The target was a GNAT family N-acetyltransferase from Alphaproteobacteria.

Target sequence: MRIEQAIAIAKHDEHRLVRFMERRSRFLDGLDWDALPEQTAREASMLDDLLDADLAESASYVTWLEGCVAMGVEDIVGVVRFEPGPRPWQLAWVTL

Starting binder sequence: DFIDEMFERMKEMVRENIPNPRVKRRIIRVLRILVKNVRERRKRRGMSDEETIEHLKRVFLRVLANFLPAEELLDALAALQ

Co-folded model of the target and the binder:
């Protein structure tokens, strides 16, 4: 795949992740946090941490790809995807 | 407020430790998003100032760990105080 295409895909994934985090935040703002079961609140907090990590890693990946361009790379085998969506423990939030 | 003050400090540390302007801007953009999220979580969960500060430090280190080697990360952590 051409590296410019991979960069465009990686940037698109980052923007989708930010959009998902925003939609999720609006959804959570509509909940009565104090009324949530304790396990549900913990899972929501763990997912917050995982999404923060995913955004940080996504940004690092885009930076790495752009560094590869500066080094003269024109093609790569494939692109790493950062897709917002269900991991097994995240399925309760898919309706966002 | 202290969240805005910590964010300004984070930006300064990024400017001091990340020479590439394009990378610097990307890191700052990511930090802005994550700090905004911490502010929303603080309001939603009723987080104390101490919990919020610890969360902000964790966010900052998580982002920088993707861009700095371990030695520089330790120096940045010491300077965040």
């Amino acid at each position: 795949m051409r590296i410019e295409q991979a960069i465009a895909i990686a940037k698109h994934d980052e923007h989708r992740l930010v959009r998902f985090m925003e939609r999720r935040s609006r959804f959570l703002d509509g909940l009565d946090w104090d009324a949530l079961p304790e396990q549900t609140a913990r899972e929501a907090s763990m997912l917050d941490d995982l999404l923060d990590a995913d955004l940080a890693e996504s940004a690092s990946y885009v930076t790495w790809l752009e560094g590869c361009v500066a080094m003269g790379v024109e093609d790569i085998v494939g692109v790493v995807r950062f897709e917002p969506g269900p991991r097994p423990w995240q399925l309760a939030w898919v309706t966002l | 407020d202290f969240i805005d003050e910590m964010f300004e400090r984070m930006k300064e540390m990024v400017r001091e430790n990340i020479p590439n302007p394009r990378v610097k801007r990307r890191i700052i953009r990511v930090l802005r998003i994550l700090v905004k999220n911490v502010r929303e979580r603080r309001k939603r969960r009723g987080m104390s100032d101490e919990e919020t500060i610890e969360h902000l430090k964790r966010v900052f280190l998580r982002v920088l760990a993707n861009f700095l080697p371990a030695e520089e990360l330790l120096d940045a952590l010491a300077a965040l105080q």

All structures and binding changes described here were predicted by computation, and none was observed in an experiment.

## Mutant 1: I33Y/N66Y

I33Y/N66Y was expected to be a much weaker binder than the starting design, which remained the template. In the template, binder Ile33 on helix 2 lay against target Val18 and Leu55. Binder Asn66 on helix 3 touched target Ala56, Glu57 and Ser60, with a backbone hydrogen bond to Ser60. The mutant could not be placed reliably on the target. Tyrosine may have been too bulky at either site, but the two effects could not be separated.

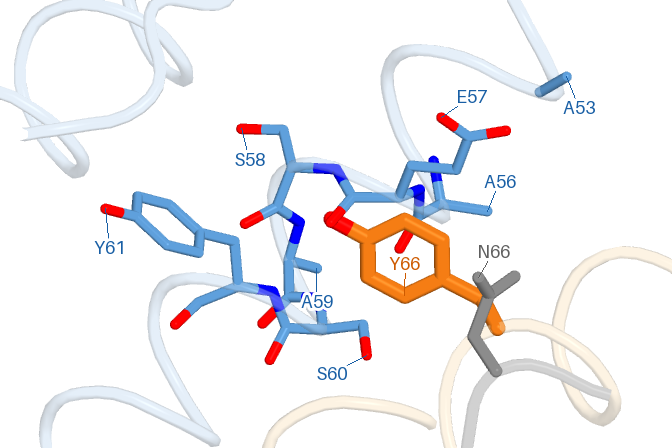
N66Y is overlaid on the template's pose, with the old side chain in gray, the new one in orange and target residues, including Ala56, Glu57 and Ser60, in blue. Dashes in these pictures mark polar contacts in a single prediction; the discussion ignores those that don't recur across predictions.

## Mutant 2: R44Y

With R44Y, the design was expected to be a far weaker binder, and the template was retained. Binder Arg44 on helix 2 had rested against target Leu28 and Trp33, hydrogen-bonded to Ser25 and formed a salt bridge with Asp29. Tyrosine preserved the packing but exchanged those polar contacts for a hydrogen bond to target Asp48. A neutral ring apparently could not replace a positive charge on this acidic surface.

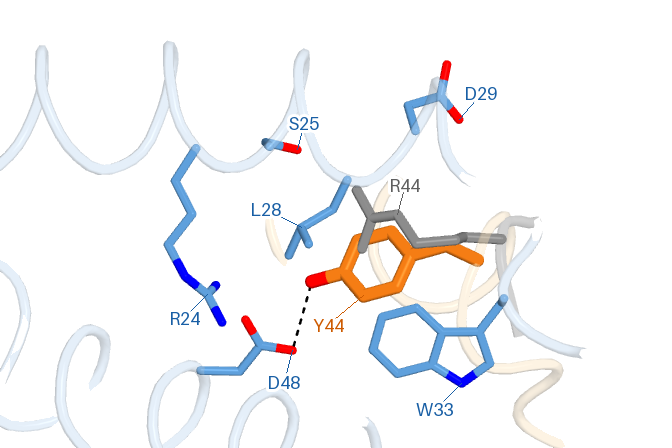
R44Y is shown with target Ser25, Leu28, Asp29, Trp33 and Asp48.

## Mutant 3: R29Y/R45K

The helix 2 pair R29Y/R45K was expected to make a much weaker binder and was dropped. Binder Arg29 had formed a salt bridge with target Glu14, while binder Arg45 had paired with target Asp48 and leaned on Trp33 and Ser45. No dependable complex emerged for the mutant. Tyrosine removed a charge, and lysine kept one but lacked arginine's broad guanidinium group, so either could have contributed.

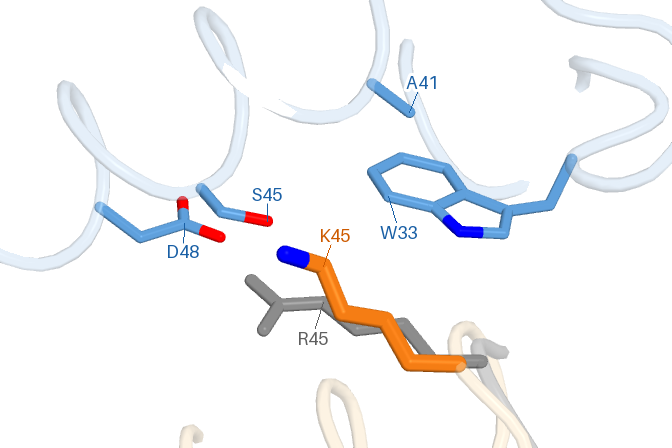
R45K is superimposed on the template's pose beside target Trp33, Ser45 and Asp48.

## Mutant 4: I18V/N66S

I18V/N66S was expected to be a stronger binder and became the template. Binder position 18, in a loop, made no consistent target contact with either side chain. On helix 3, binder Ser66 retained asparagine's contacts with target Ala56 and Glu57 and the backbone hydrogen bond to Ser60, and it added a hydrogen bond to Glu57.

Nearby, binder Arg62 gained a salt bridge with target Glu57. Binder Arg22 was no longer close to the like charge of target Lys11, although binder Val23 and Val30 lost their respective contacts with target Thr63 and Leu55. The small hydroxyl side chain offered a plausible explanation for the gain, but I18V could have shared in it.

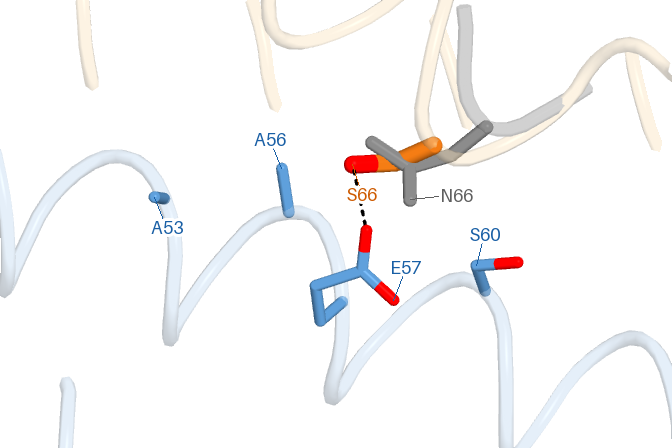
N66S is shown among target Ala53, Ala56, Glu57 and Ser60.

## Mutant 5: R22P/L34E

R22P/L34E gave a design expected to be a far weaker binder than the new template, and it was set aside. Both positions lay on helix 2, where binder Arg22 had only grazed target Glu66 and Gly67, and binder Leu34 had sat against target Asp52 and Leu55. The mutant's binding mode was unresolved. Glutamate would have brought a negative charge close to target Asp52, and proline might have disturbed the helix.

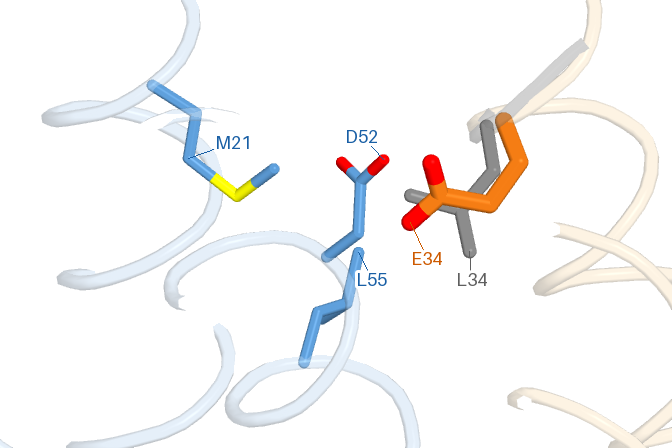
L34E is laid over the template's pose near target Met21, Asp52 and Leu55.

## Mutant 6: R26E/R29E

The double charge reversal R26E/R29E was expected to produce a much weaker binder and was not kept. In the template, both of these helix 2 arginines formed salt bridges with target Glu14, and binder Arg26 also touched target Val62. The mutant had no trustworthy placement. Turning attraction to target Glu14 into repulsion was the likely cause, though the share of each substitution was unknown.

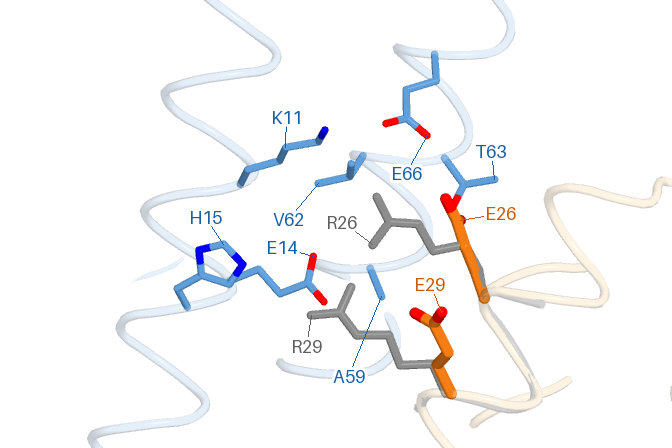
R26E/R29E is overlaid on the template's pose with target Lys11, Glu14, Val62 and Glu66.

## Mutant 7: S66A

S66A was expected to be a weaker binder, so serine stayed. Alanine kept the contacts with target Ala56 and Glu57 and the backbone hydrogen bond to Ser60. Lacking a hydroxyl, it lost the hydrogen bond to target Glu57, and the salt bridge from binder Arg62 to that residue also disappeared. This single substitution suggested that serine's value lay in its polar group and went beyond being small.

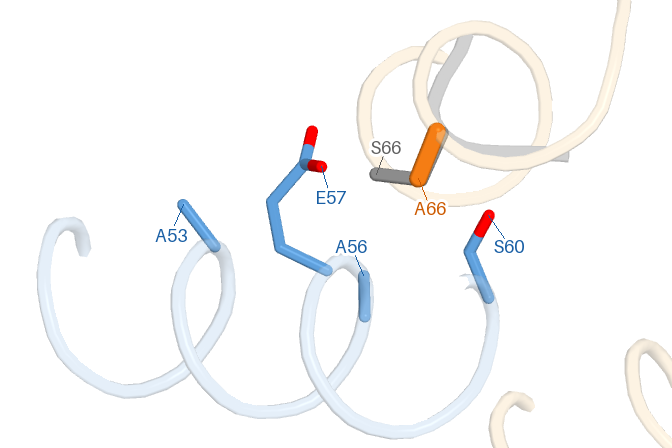
S66A appears beside target Ala53, Ala56, Glu57 and Ser60.

## Mutant 8: N37F

Introducing N37F was expected to yield a much weaker binder, leaving the template unchanged. Binder Asn37 on helix 2 had made only glancing contact with target Met21 and Asp52, and the mutant could not be positioned with confidence. Such light contacts did not explain so large a loss, although there may have been too little room for a phenyl ring.

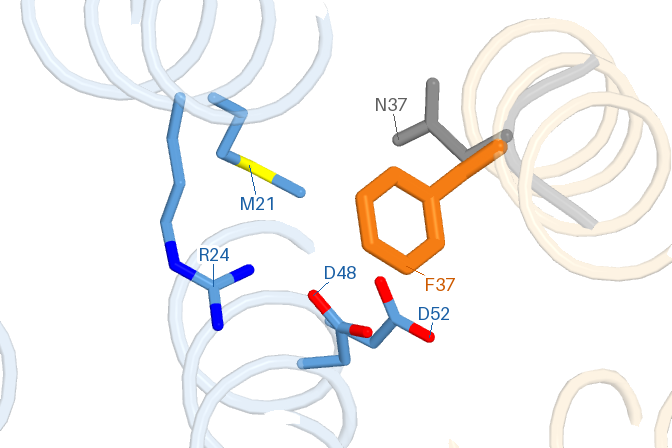
N37F is superimposed on the template's pose near target Met21, Arg24, Asp48 and Asp52.

## Mutant 9: R45H/F67D

R45H/F67D was expected to be a far weaker binder and was discarded. Binder Arg45 had contacted target Trp33, Ser45 and Asp48, while binder Phe67 on helix 3 had covered target Ala59 and Ser60. No reliable arrangement was found for the mutant. Histidine, shorter and mostly neutral, probably could not sustain the salt bridge to target Asp48, and aspartate put a charge where a nonpolar ring had fitted.

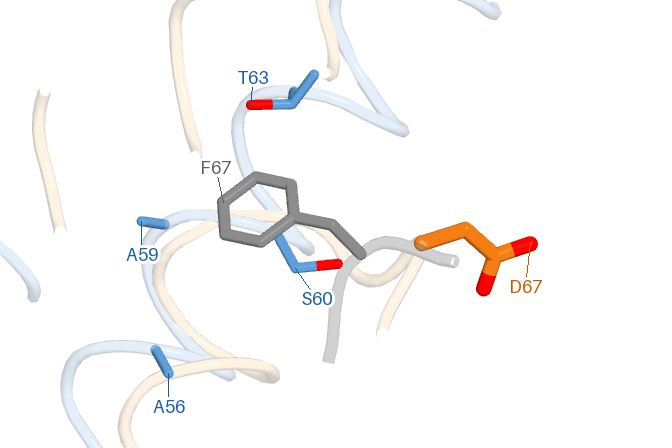
F67D is laid over the template's pose with target Ala56, Ala59, Ser60 and Thr63.

## Mutant 10: R44S

The R44S design was expected to be a much weaker binder, and arginine was retained. Its position on the target was uncertain. Serine was uncharged and presumably too short to reproduce either the salt bridge with target Asp29 or the packing against Leu28 and Trp33. As with tyrosine, removing the long cationic side chain appeared costly.

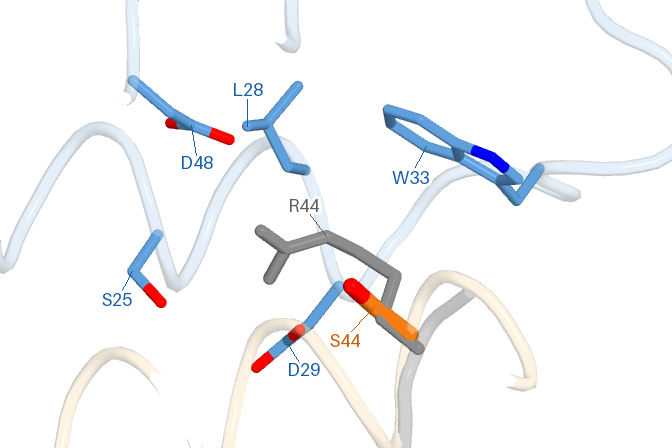
R44S is overlaid on the template's pose beside target Leu28, Asp29 and Trp33.

## Mutant 11: E40R

The charge reversal E40R was expected to produce a stronger binder, and it joined I18V/N66S in the template. Binder Glu40 on helix 2 had hydrogen-bonded to target Ser25. Arginine still lay against that serine and formed salt bridges with target Glu22 and Asp29, which flanked it about a helical turn to either side. The gain probably came from replacing a negative charge near this acidic patch with a complementary one.

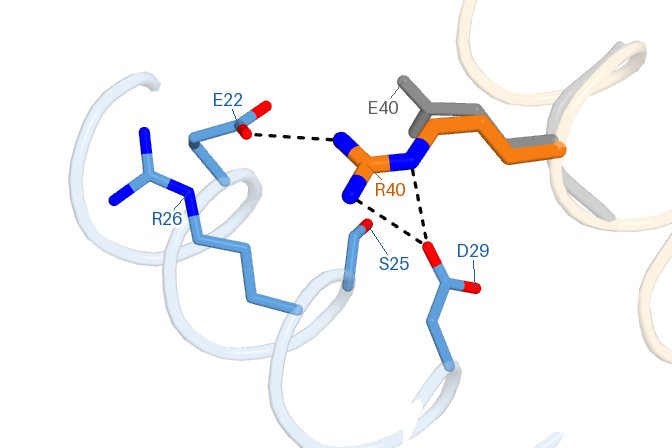
E40R is shown with target Glu22, Ser25, Arg26 and Asp29.

## Mutant 12: R44Y/V59I

Against the updated template, R44Y/V59I was expected to be a far weaker binder and was not adopted. Binder Tyr44 touched target Trp33 and Ala41 but lost arginine's contacts with Leu28 and Asp29. On helix 3, binder Val59 had brushed target Asp52, whereas isoleucine had no persistent contact. The binder shifted, its Arg29 switching from target Glu14 to Glu22 and its Ile33 and Leu34 leaving target Leu55. The earlier R44Y result suggested that tyrosine could account for the loss.

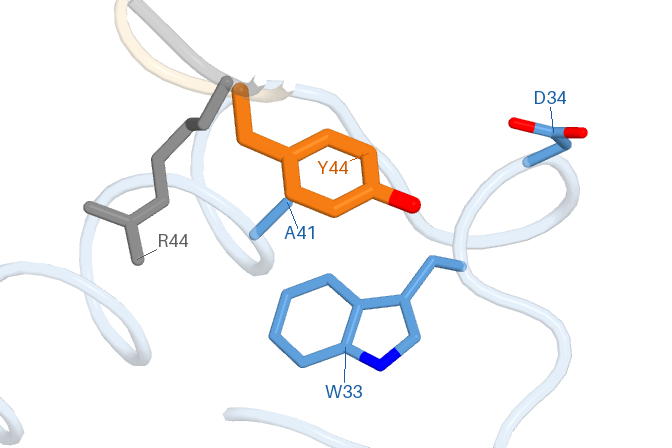
R44Y is shown near target Trp33, Asp34 and Ala41, with the template binder laid onto the new pose.

## Mutant 13: R44Y/A65K

Combining substitutions as R44Y/A65K was expected to give a much weaker binder, so neither was kept. The binder adopted a different orientation, with its Tyr44 against target Trp33 and Ala41 and no salt bridge from that position to Asp29. Binder position 65 on helix 3 made no lasting target contact as alanine or lysine, so the added charge did not appear to replace the one removed.

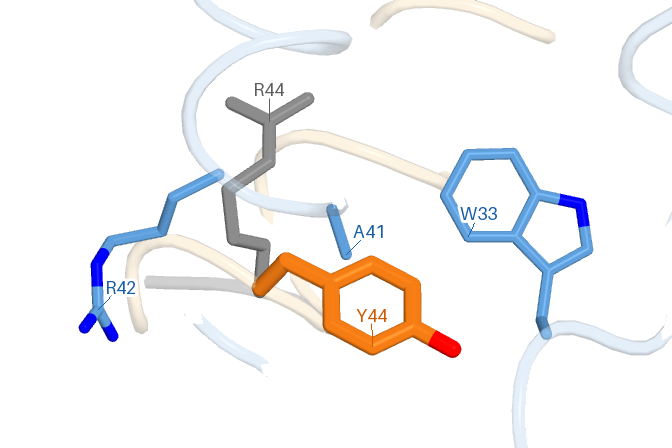
R44Y appears with target Trp33, Ala41 and Arg42, with the template binder superimposed on the new pose.

## Mutant 14: V59D/R62Y

V59D/R62Y, on helix 3, was expected to be a far weaker binder and was dropped. Binder Val59 had lightly touched target Asp52, and binder Arg62 had rested on target Ala53. The modelled complex was too uncertain to show new contacts. Adding an acid and removing a base near target Asp52 and Glu57 probably worsened the charge match, but neither substitution was tested alone.

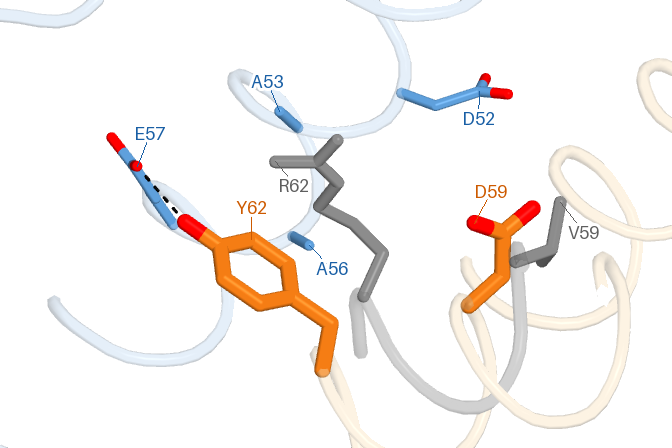
V59D/R62Y is shown with target Asp52, Ala53, Ala56 and Glu57.

## Mutant 15: R44Y

R44Y alone, now on the template carrying Arg40, was again expected to be a much weaker binder and was not carried forward. Tyrosine contacted target Trp33 and Ala41 and made a backbone hydrogen bond to target Arg42, giving up Leu28 and Asp29. The binder moved much as in mutant 12, with its Arg29 turning to target Glu22 and its Ile33 and Leu34 losing target Leu55. Thus neither V59I nor A65K was needed for the predicted loss, and binder Arg40 did not make Arg44 dispensable.

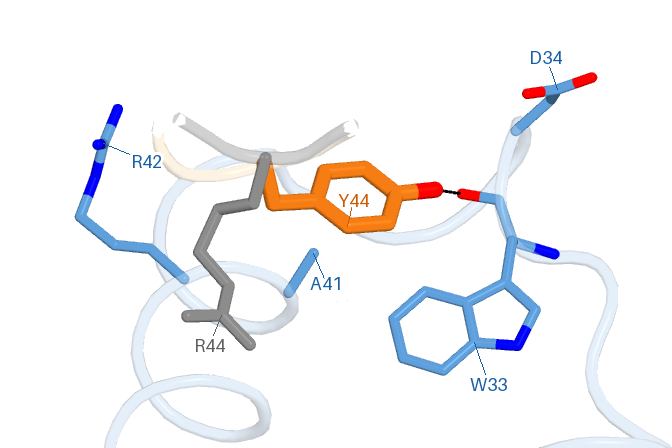
R44Y is shown beside target Trp33, Asp34, Ala41 and Arg42, with the template binder overlaid on the new pose.

## Mutant 16: V63M/F67W

With V63M/F67W on helix 3, a much weaker binder was expected, and the template stood. Binder Met63 pressed against target Ala56, which valine had only skimmed. Binder Trp67 kept phenylalanine's contact with target Thr63 but lost Ala59 and Ser60. The binder shifted, breaking the contacts of its Arg29, Leu34 and Arg40 with target Glu14, Leu55 and Glu22, respectively. Extra bulk at either position may have displaced helix 2 as well.

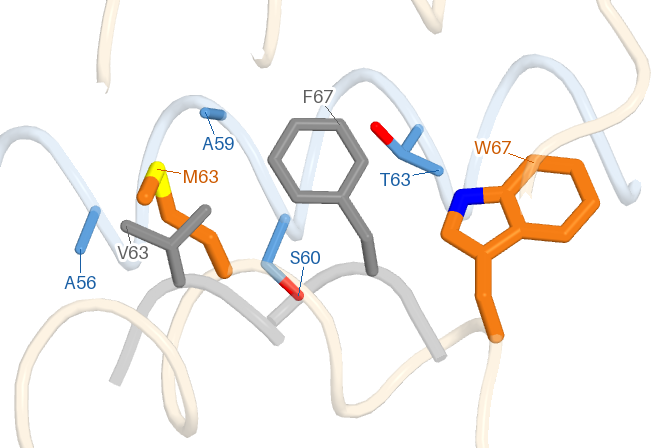
V63M/F67W appears with target Ala56, Ala59, Ser60 and Thr63, with the template binder laid onto the new pose.

## Mutant 17: R41K

R41K was expected to be a weaker binder and was not retained. Binder Arg41 on helix 2 had formed salt bridges with target Asp48 and Asp52. Lysine still touched Asp48 but paired only with Asp52. Binder Arg44 picked up a salt bridge to target Asp48, while binder Leu34 lost target Leu55. Charge alone seemed insufficient, probably because arginine's wider head could span the aspartates.

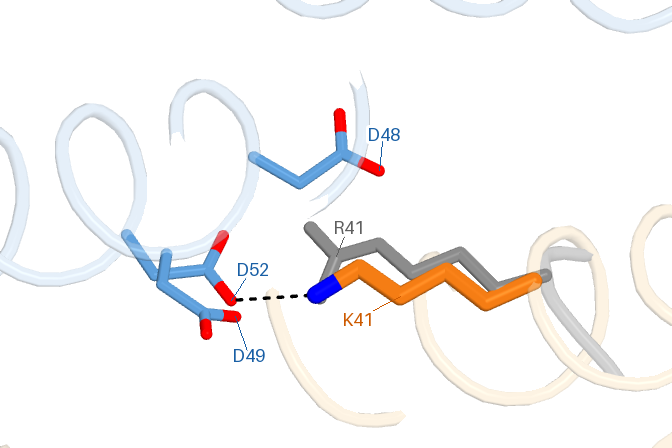
R41K is shown with target Asp48, Asp49 and Asp52.

## The final design and what the predictions favored

The best design was mutant 11, which carried I18V/E40R/N66S and was expected to be a much stronger binder than the starting design.

Final binder sequence: DFIDEMFERMKEMVRENVPNPRVKRRIIRVLRILVKNVRRRRKRRGMSDEETIEHLKRVFLRVLASFLPAEELLDALAALQ

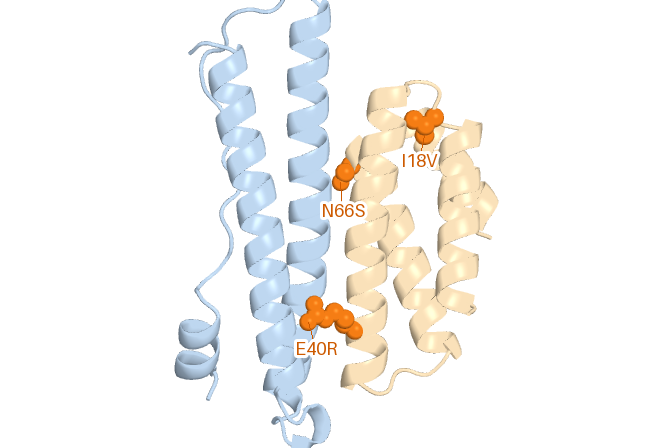
The whole final complex is shown with the target in pale blue, the binder in pale orange and the side chains of I18V/E40R/N66S as orange spheres.

The predictions favored arginines along binder helix 2, facing the target's acidic residues. Binder Arg40 paired with target Glu22 and Asp29, binder Arg41 with target Asp48 and Asp52, and binder Arg44 with target Asp29 while lying against Leu28 and Trp33. Single substitutions supported each of these. Binder Arg29 and Arg45 paired with target Glu14 and Asp48, and binder Arg22 and Arg26 also met the target, but these were changed only in double mutants.

Alongside the charges, the favored design kept aliphatic binder Ile33 and Leu34 against target Leu55. On helix 3, it had a small hydrogen-bonding serine at position 66 for target Glu57, and phenylalanine at position 67 over target Ala59, Ser60 and Thr63.

The predictions disfavored tyrosine or serine at binder position 44, phenylalanine at 37 and, less severely, lysine at 41 or alanine at 66. With the weaker evidence of paired substitutions, they also argued against new acids at binder positions 26, 29, 34, 59 and 67, and against larger side chains at 33, 63, 66 and 67.